A binder at this site had to satisfy an exposed strand edge, where backbone groups needed hydrogen-bond partners and greasy side chains alternated with acidic ones, while also meeting an acidic helix and a polar loop. The target was a DUF177 domain-containing protein from Helicobacter, possibly a single domain of it, and the binder was a 93-residue minibinder. Every structure and binding outcome here was computed, and none was measured.

Target sequence: MLEFRKIGKTKKEVDYRLDSNSASFLDPLESVNLKGEIFFDEGTKLVKFEGEFSATLNLVCVRSGEEFIKNITIPLTLYISDGIYDSKDSNNEYILDIIEFFNGYVDLKEICLSEVESIRLDYHIKGE

Starting binder: QPRLLPSRKDKGSIFRNRLTPESDNRFSVVIRALRSGERVDVDVEILSRDADGNARLRFESDDFDVEIDAEGLNDENLAFQVLPLVSEYVASQ

Structure prediction before any mutation:
Amino acid sequence: MLEFRKIGKTKKEVDYRLDSNSASFLDPLESVNLKGEIFFDEGTKLVKFEGEFSATLNLVCVRSGEEFIKNITIPLTLYISDGIYDSKDSNNEYILDIIEFFNGYVDLKEICLSEVESIRLDYHIKGE
Amino acid sequence: QPRLLPSRKDKGSIFRNRLTPESDNRFSVVIRALRSGERVDVDVEILSRDADGNARLRFESDDFDVEIDAEGLNDENLAFQVLPLVSEYVASQ
Repeated sequence: MLEFRKIGKTKKEVDYRLDSNSASFLDPLESVNLKGEIFFDEGTKLVKFEGEFSATLNLVCVRSGEEFIKNITIPLTLYISDGIYDSKDSNNEYILDIIEFFNGYVDLKEICLSEVESIRLDYHIKGE
Repeated sequence: QPRLLPSRKDKGSIFRNRLTPESDNRFSVVIRALRSGERVDVDVEILSRDADGNARLRFESDDFDVEIDAEGLNDENLAFQVLPLVSEYVASQ
């Protein structure tokens, strides 16, 4: 848990790891890693995470129904709001993806859960 | 009676809101409450707008189909301006 009030313009390193011992949403042999930098972005007036999300997940092949382990690494840019997002002047390159927290903290575990859920909703084929 | 999503004012609330432009005047919006797993998918269309930033928007989902008057929209940052309008509307439902 990171306090919003302690996140300033200076980039802070994040190297946050979860496995089945630390996260109930992960099965044995599954793990995730959120690695990058977090800081207050003056241009958007939001907290910004820039980095990578890595995951080792047990997925189901849509072709065969067989379970398989997949290693995934994706670049990740997240905008994080302390409460309701109400930006009026921001750069909008195309996709806008904002996470709102309402208790004064950034919860990195919940960010990881959200990313895992998004991956599990995609179609996966073993060997791809 | 039941709201479509939990209250944003609950201190344990976490929302993930995503807007994807489909065209210059159409957007796909997903509002998700992460703790409960509830979500609302909204199709947004800009029906009209004038040079002063006034606009008529359509918000369409499985749960509603409404037209909303909006002010202060500009051409450069429509996505950033549309998303909070949708989020606020959904929160009131």

In the starting model, the binder's first strand paired with the target's backbone at Leu96, Ile98 and Glu100. Binder arginines reached toward the target's carboxylates, and the binder's first helix lay against target Tyr85 and Leu96. Each trial altered the best design so far, called the incumbent.

Trial 1 made p.Ile14Asn, which on this prediction would make binding much weaker. Binder Ile14, in the loop before the first strand, had packed against target Phe101 and Glu110. Asparagine kept the Phe101 contact and hydrogen-bonded to the target's Phe102 backbone, but let go of Glu110. Binder Arg8 also gained a salt bridge to target Glu100. The new polar contacts apparently could not replace isoleucine's fit.

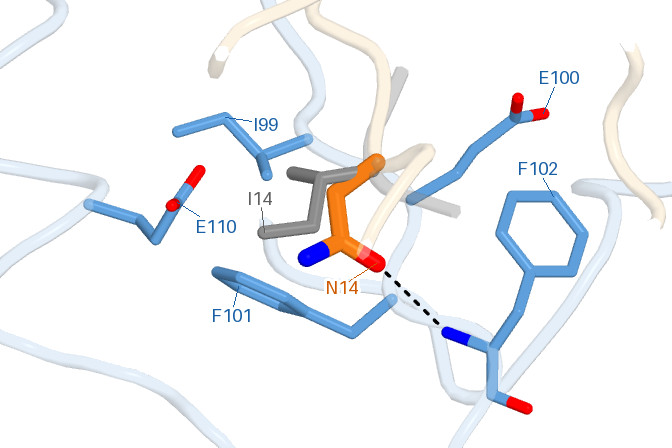
The p.Ile14Asn site near target Phe101, Phe102 and Glu110, with the old side chain gray, the new one orange and target residues blue. Only one of the repeated predictions is pictured each time, with dashes for its possible hydrogen bonds; the text follows the consensus of the predictions, so the two can differ.

Trial 2 combined p.Arg16Tyr/p.Asn17Trp/p.Asn77Gln/p.Ala79Val, which in silico should lower affinity sharply. No reliable complex emerged. In the incumbent's first strand, Arg16 had formed salt bridges with target Asp97 and Glu115, and Asn17 had hydrogen-bonded to target Glu100; binder positions 77 and 79 only grazed the target. Losing the charge and crowding the strand with aromatic rings were plausible causes, though neither was isolated.

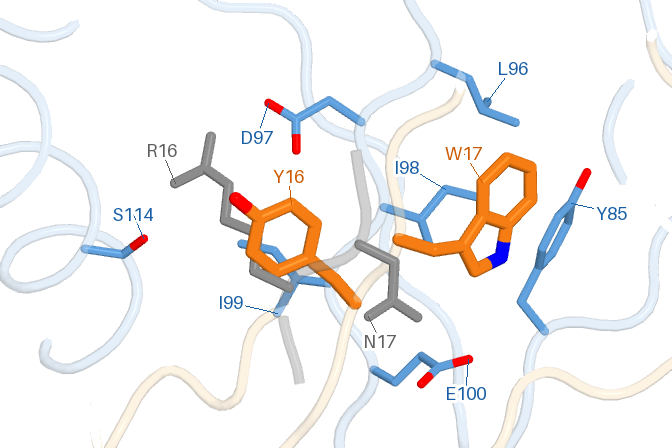
The p.Arg16Tyr/p.Asn17Trp sites laid onto the earlier pose, beside target Asp97 through Glu100 and Ser114.

Trial 3, p.Lys11Leu/p.Phe15Asp/p.Arg16Lys/p.Phe80Tyr, basically pushed predicted binding far downward. The variant could not be placed with confidence. Binder Lys11 had been peripheral, but Phe15 had rested on target Phe102, Arg16 had bridged the acids, and Phe80 had covered target Leu96 and the Ser90 to Asn92 loop. Aspartate at 15 might have been repelled by target Glu100, but any of the substitutions could have contributed.

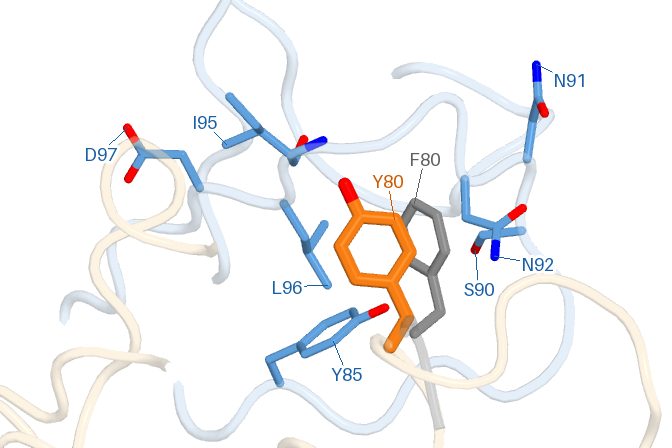
The p.Phe80Tyr site laid onto the earlier pose, near target Tyr85, Ser90 to Asn92 and Leu96.

Trial 4 introduced p.Ile14Leu, which probably left the binder holding the target far less tightly, by the model's estimate. Leucine touched target Phe101 and Glu110 just as isoleucine had. Elsewhere, binder Arg8, Arg32 and Asn77 gained polar contacts, while Arg35 lost its salt bridge to target Asp107. These shifts did not explain so large a drop. Together with the asparagine result, it suggested that isoleucine's particular shape mattered beyond its greasiness.

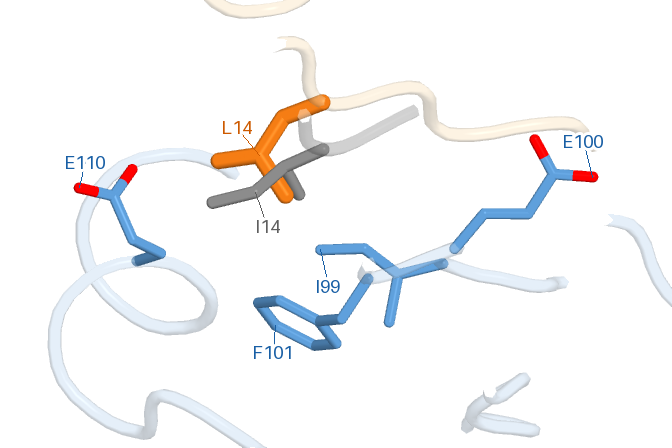
The p.Ile14Leu site beside target Ile99, Glu100, Phe101 and Glu110.

Trial 5 tested p.Leu83Phe, and predicted affinity was much lower than the incumbent's. Leu83, on the binder's first helix, had packed against target Leu96, whereas phenylalanine lay against target Tyr85 instead. The rigid ring may have been too bulky for leucine's place beside the strand. Binder Arg8 again reached target Glu100, without rescuing the design.

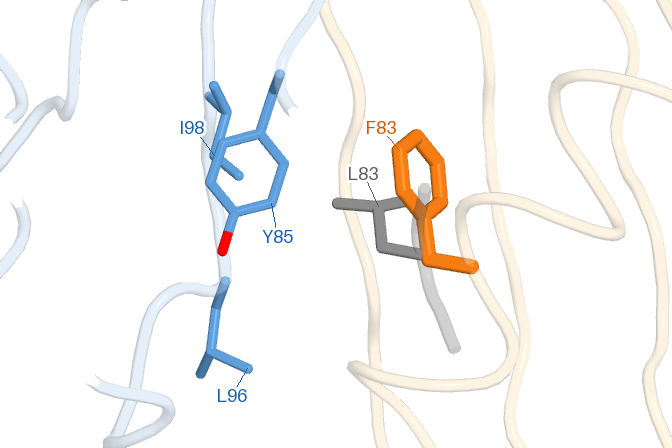
The p.Leu83Phe site among target Tyr85, Leu96 and Ile98.

In trial 6, upon p.Arg8Gln, the modelled complex formed much less readily. Arg8, in a binder loop, had lain against target Ile84 and Phe102. Glutamine made no lasting contact, and binder Asn77 picked up packing against target Glu93. Arginine's long aliphatic stem and flat guanidinium group can both cover hydrophobic surfaces, which a shorter amide presumably failed to reach.

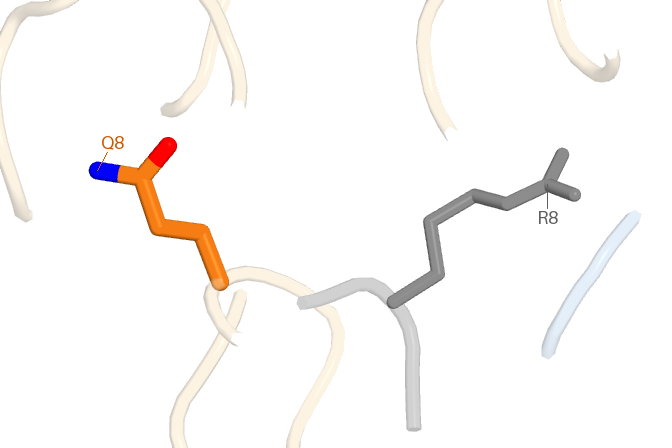
The p.Arg8Gln site, with the old binder laid onto the new pose and no target residue close enough to draw.

Trial 7 made p.Arg8Ser, which on this prediction would weaken binding greatly. Serine also lost hold of target Ile84 and Phe102. Binder Phe80 gained contact with target Tyr85, and binder Arg35 parted from target Asp107. Both replacements at position 8 removed length and charge together, so either property could have been the important one.

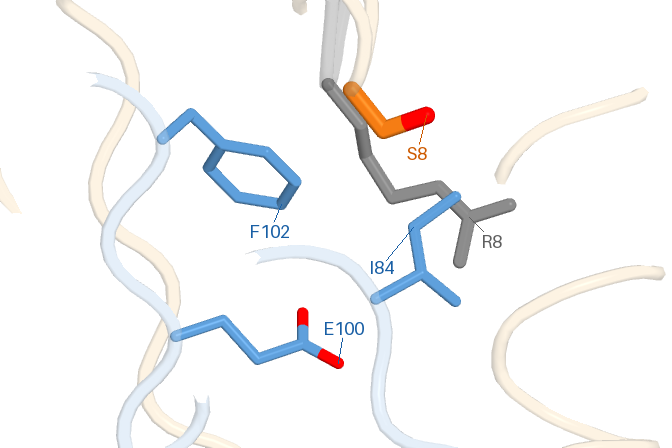
The p.Arg8Ser site near target Ile84, Glu100 and Phe102.

Trial 8 brought p.Arg8Asn/p.Leu34Lys/p.Phe80Tyr/p.Pro84Val, which in silico should reduce affinity severely. Its binding geometry was too uncertain to read. Besides altering binder positions 8 and 80, it replaced Leu34, which had rested on target Ser114, and Pro84, which had rested on target Tyr85. The earlier trials made the loss of Arg8 a likely contributor, leaving the other substitutions unjudged.

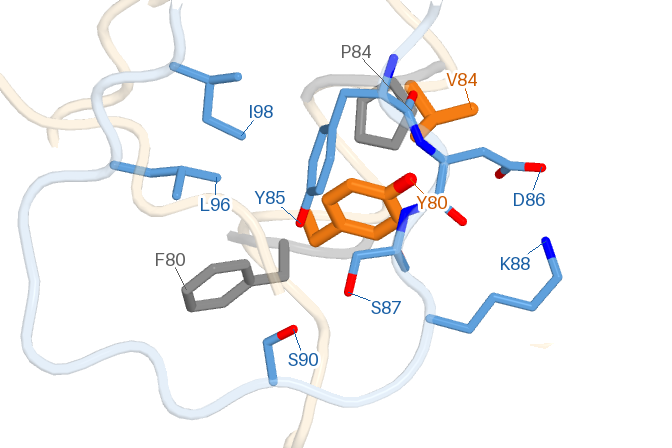
The p.Phe80Tyr/p.Pro84Val sites laid onto the earlier pose, near target Tyr85, Ser90, Leu96 and Ile98.

Trial 9, p.Asn17Leu, pushed predicted binding upward, and the variant became the incumbent. Leucine preserved the first strand's backbone hydrogen bond to target Ile98 and packed against target Glu100, where asparagine had made a hydrogen bond. Binder Arg8 now formed its salt bridge with Glu100, and Arg32 bonded to target Ser118, while the binder's Phe15 and Arg35 lost target Phe102 and Asp107, respectively. Leucine suits strands better than asparagine and may have covered the glutamate's aliphatic stem. The Arg8 bridge alone was a poor explanation, having also appeared in weaker variants.

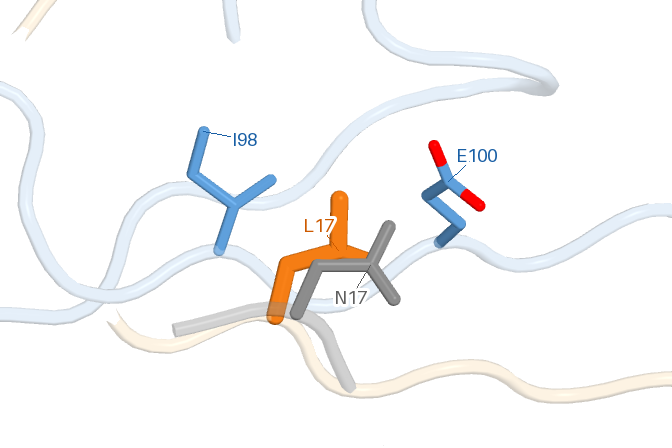
The p.Asn17Leu site beside target Ile98 and Glu100.

Trial 10 applied p.Ile14Val/p.Phe15Met/p.Arg16Lys/p.Arg39Tyr, and the model indicated that the binder probably held on far less tightly. Valine retained contact with target Ile99, Phe101 and Glu110, and methionine kept the backbone pairing while adding target Phe102. Lysine still bonded to target Ser114 and Glu115, but lost the Asp97 salt bridge and the Ile99 packing. Tyr39 made no lasting contact where arginine had brushed target Leu121. Lysine's single ammonium group perhaps could not span both acids, although binder position 14 had already proved sensitive.

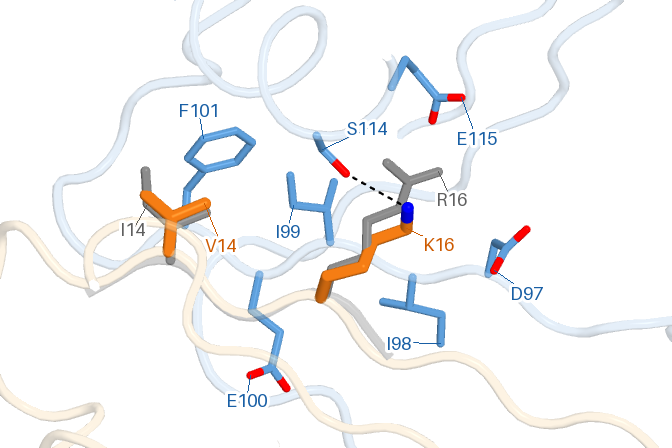
The p.Arg16Lys/p.Ile14Val sites beside target Asp97 through Phe101, Ser114 and Glu115.

Trial 11 tested p.Ala79Ser, with predicted affinity similar to the incumbent's, so it was not kept. Alanine, on the binder's first helix, had only skimmed target Leu96. Serine packed against target Tyr94, while binder Arg16 lost its packing on target Ile99. This marginal position seemed to accept either small side chain.

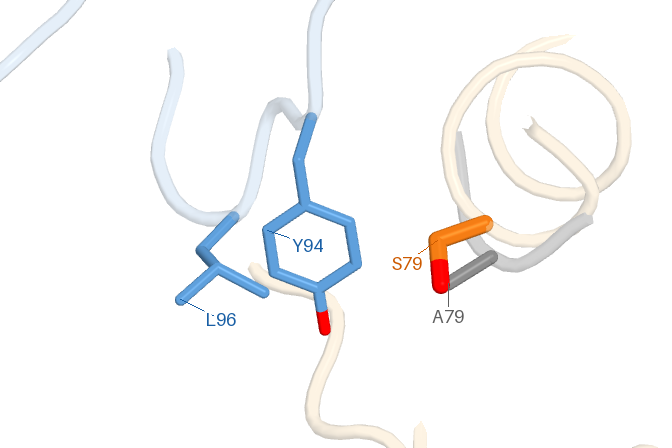
The p.Ala79Ser site near target Tyr94 and Leu96.

In trial 12, upon p.Ile14Gln/p.Arg16Ala/p.Ala79Pro/p.Phe80Trp, the complex was predicted to form far less readily. No dependable arrangement was found. The binder had given up Ile14's hydrophobic side chain and Arg16's salt bridges, and acquired a proline that could distort its helix. Against that background, nothing could be learned about tryptophan in place of Phe80, which had been touching target Ser90 and Glu93.

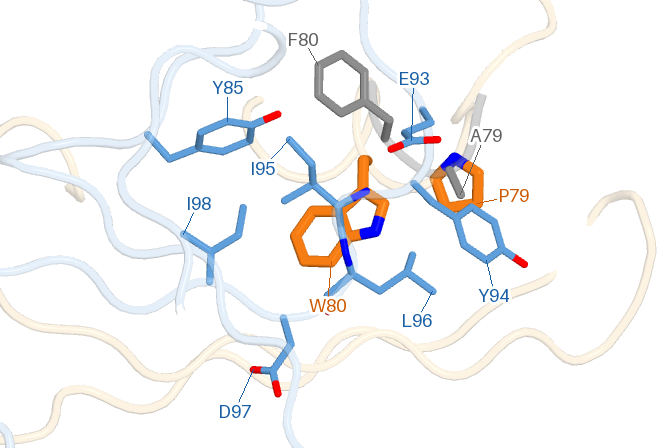
The p.Phe80Trp/p.Ala79Pro sites laid onto the earlier pose, near target Tyr85 and Glu93 through Ile98.

Trial 13 combined p.Lys9Gly/p.Gly37Arg/p.Ala79Ser/p.Phe80Trp, which on this prediction would make binding stronger; all four passed into the new incumbent. Tryptophan kept target Ser90 and Glu93, spread over target Thr44, Leu46, Tyr79, Tyr85 and Leu96, and hydrogen-bonded to target Asn91. Arg37, on the binder's third strand, formed a salt bridge with target Glu117 where glycine had made no steady contact. Binder Ser79 bonded to the target's Tyr94 backbone, and Gly9 just brushed target Phe102. The broad indole contact and the added charge pair were plausible sources of the gain, but neither was tested alone, and serine by itself had been neutral.

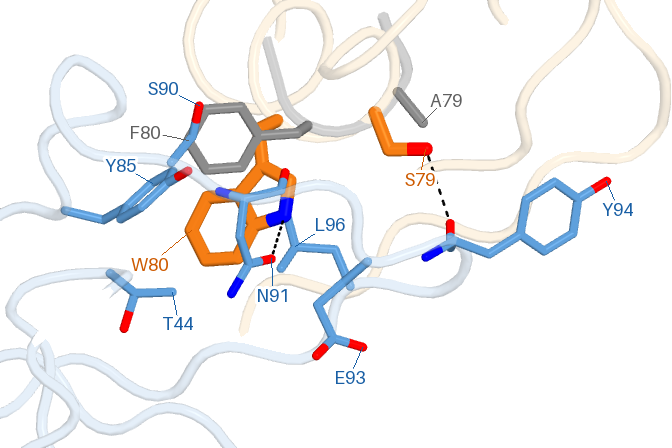
The p.Phe80Trp/p.Ala79Ser sites among target Thr44, Tyr85, Asn91, Tyr94 and Leu96.

Trial 14 introduced p.Phe15Leu/p.Arg16Gln/p.Leu34Lys/p.Glu76Leu, which in silico should lower affinity greatly. The model did not settle on a trustworthy complex. Binder Phe15 and Leu34 had packed on target Glu100 and Ser114, respectively, and binder Glu76 had hardly met the target. Neutral glutamine could not reproduce Arg16's salt bridges to target Asp97 and Glu115, a likely but unproven cause.

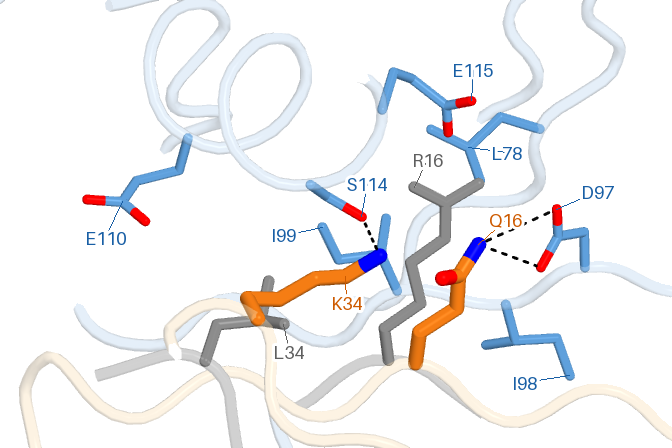
The p.Arg16Gln/p.Leu34Lys sites near target Asp97, Ile99, Glu110, Ser114 and Glu115.

Trial 15, p.Thr20Glu, pushed computed binding downward and was discarded. Neither side chain at this first-strand position held a steady contact with the target, and binder Arg32 merely shifted its hydrogen bond off the backbone of target Ser114 to that residue's side chain. The contacts did not explain the loss. Added negative charge near an acidic target, or the removal of a good strand former, might have.

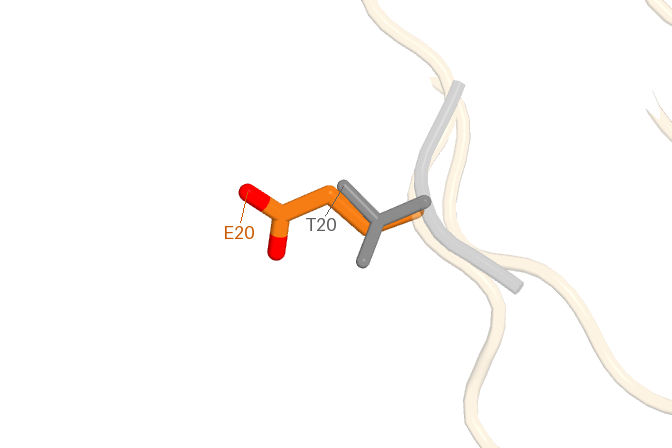
The p.Thr20Glu site, with no target residue close enough to draw.

Trial 16 made p.Pro21Arg, which probably left the binder more tightly bound in the model, and it became the incumbent. Proline had packed against target Tyr94 and Ile95 but had no backbone NH to donate. Arginine kept the Tyr94 packing, added a backbone hydrogen bond to it, and bonded to target Asn92. Binder Asn77 also engaged target Asp89 and Ser90, while binder Ser79 lost its Tyr94 bond and Arg18's salt bridge to target Asp97 became simple packing. Extending the strand pairing was a likely benefit, which might not have required arginine specifically.

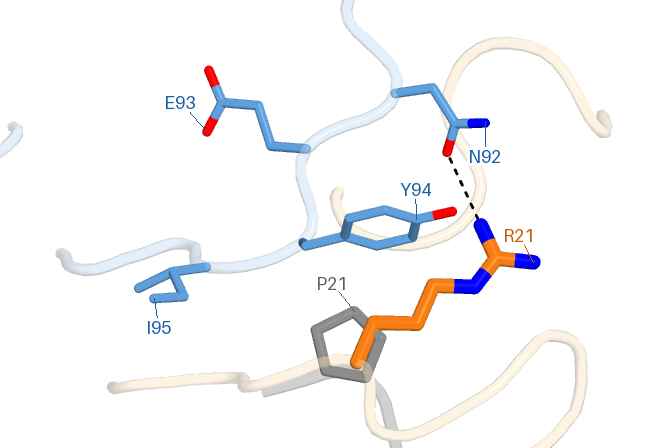
The p.Pro21Arg site beside target Asn92, Glu93, Tyr94 and Ile95.

Trial 17 tested p.Lys11Arg, and predicted affinity stayed about level, so the incumbent stood. Neither lysine nor arginine in this binder loop engaged the target steadily. Exchanging one exposed positive charge for another presumably changed little.

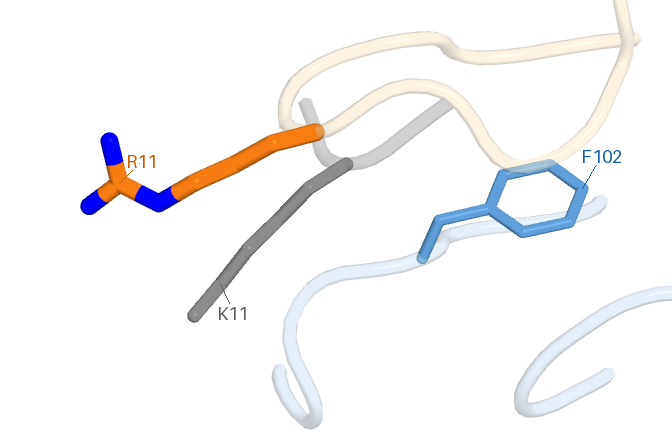
The p.Lys11Arg site near target Phe102.

The best design was that of trial 16, carrying p.Lys9Gly/p.Asn17Leu/p.Pro21Arg/p.Gly37Arg/p.Ala79Ser/p.Phe80Trp. It was predicted to bind far better than the start, with a confidently modelled interface.

Final binder: QPRLLPSRGDKGSIFRLRLTRESDNRFSVVIRALRSRERVDVDVEILSRDADGNARLRFESDDFDVEIDAEGLNDENLSWQVLPLVSEYVASQ

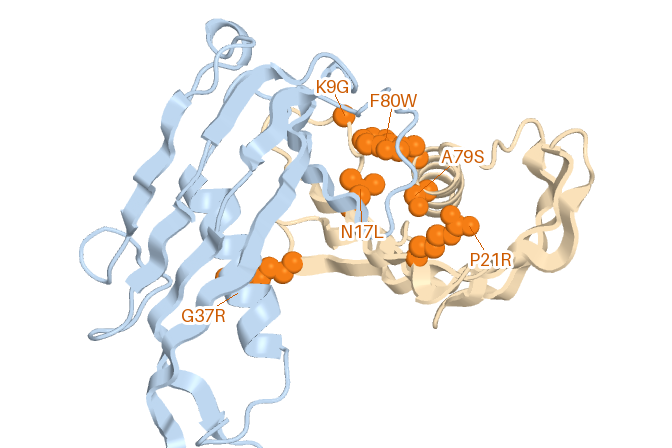
The whole final complex, with the target pale blue, the binder pale orange and side chains that differ from the start as orange spheres.

Overall, the predictions favored a binder strand paired along target Tyr94, Leu96, Ile98 and Glu100, with leucine at binder position 17 and an available backbone NH at 21. They favored isoleucine at 14 against target Ile99, Phe101 and Glu110, and arginine at 8 between target Ile84 and Glu100. Binder arginines at 16, 32, 35 and 37 met the acidic surface formed by target Asp97, Glu110, Glu115 and Glu117. Every variant lacking Arg16 fared much worse, though all carried other substitutions. On the binder's helix, the preferred combination set tryptophan at 80 and leucine at 83 against the hydrophobic patch around target Tyr85, Leu96 and Ile98, with a small residue at 79. The predictions argued against shortening and neutralizing Arg8, replacing Ile14 even with leucine, putting phenylalanine at 83 or placing glutamate at 20.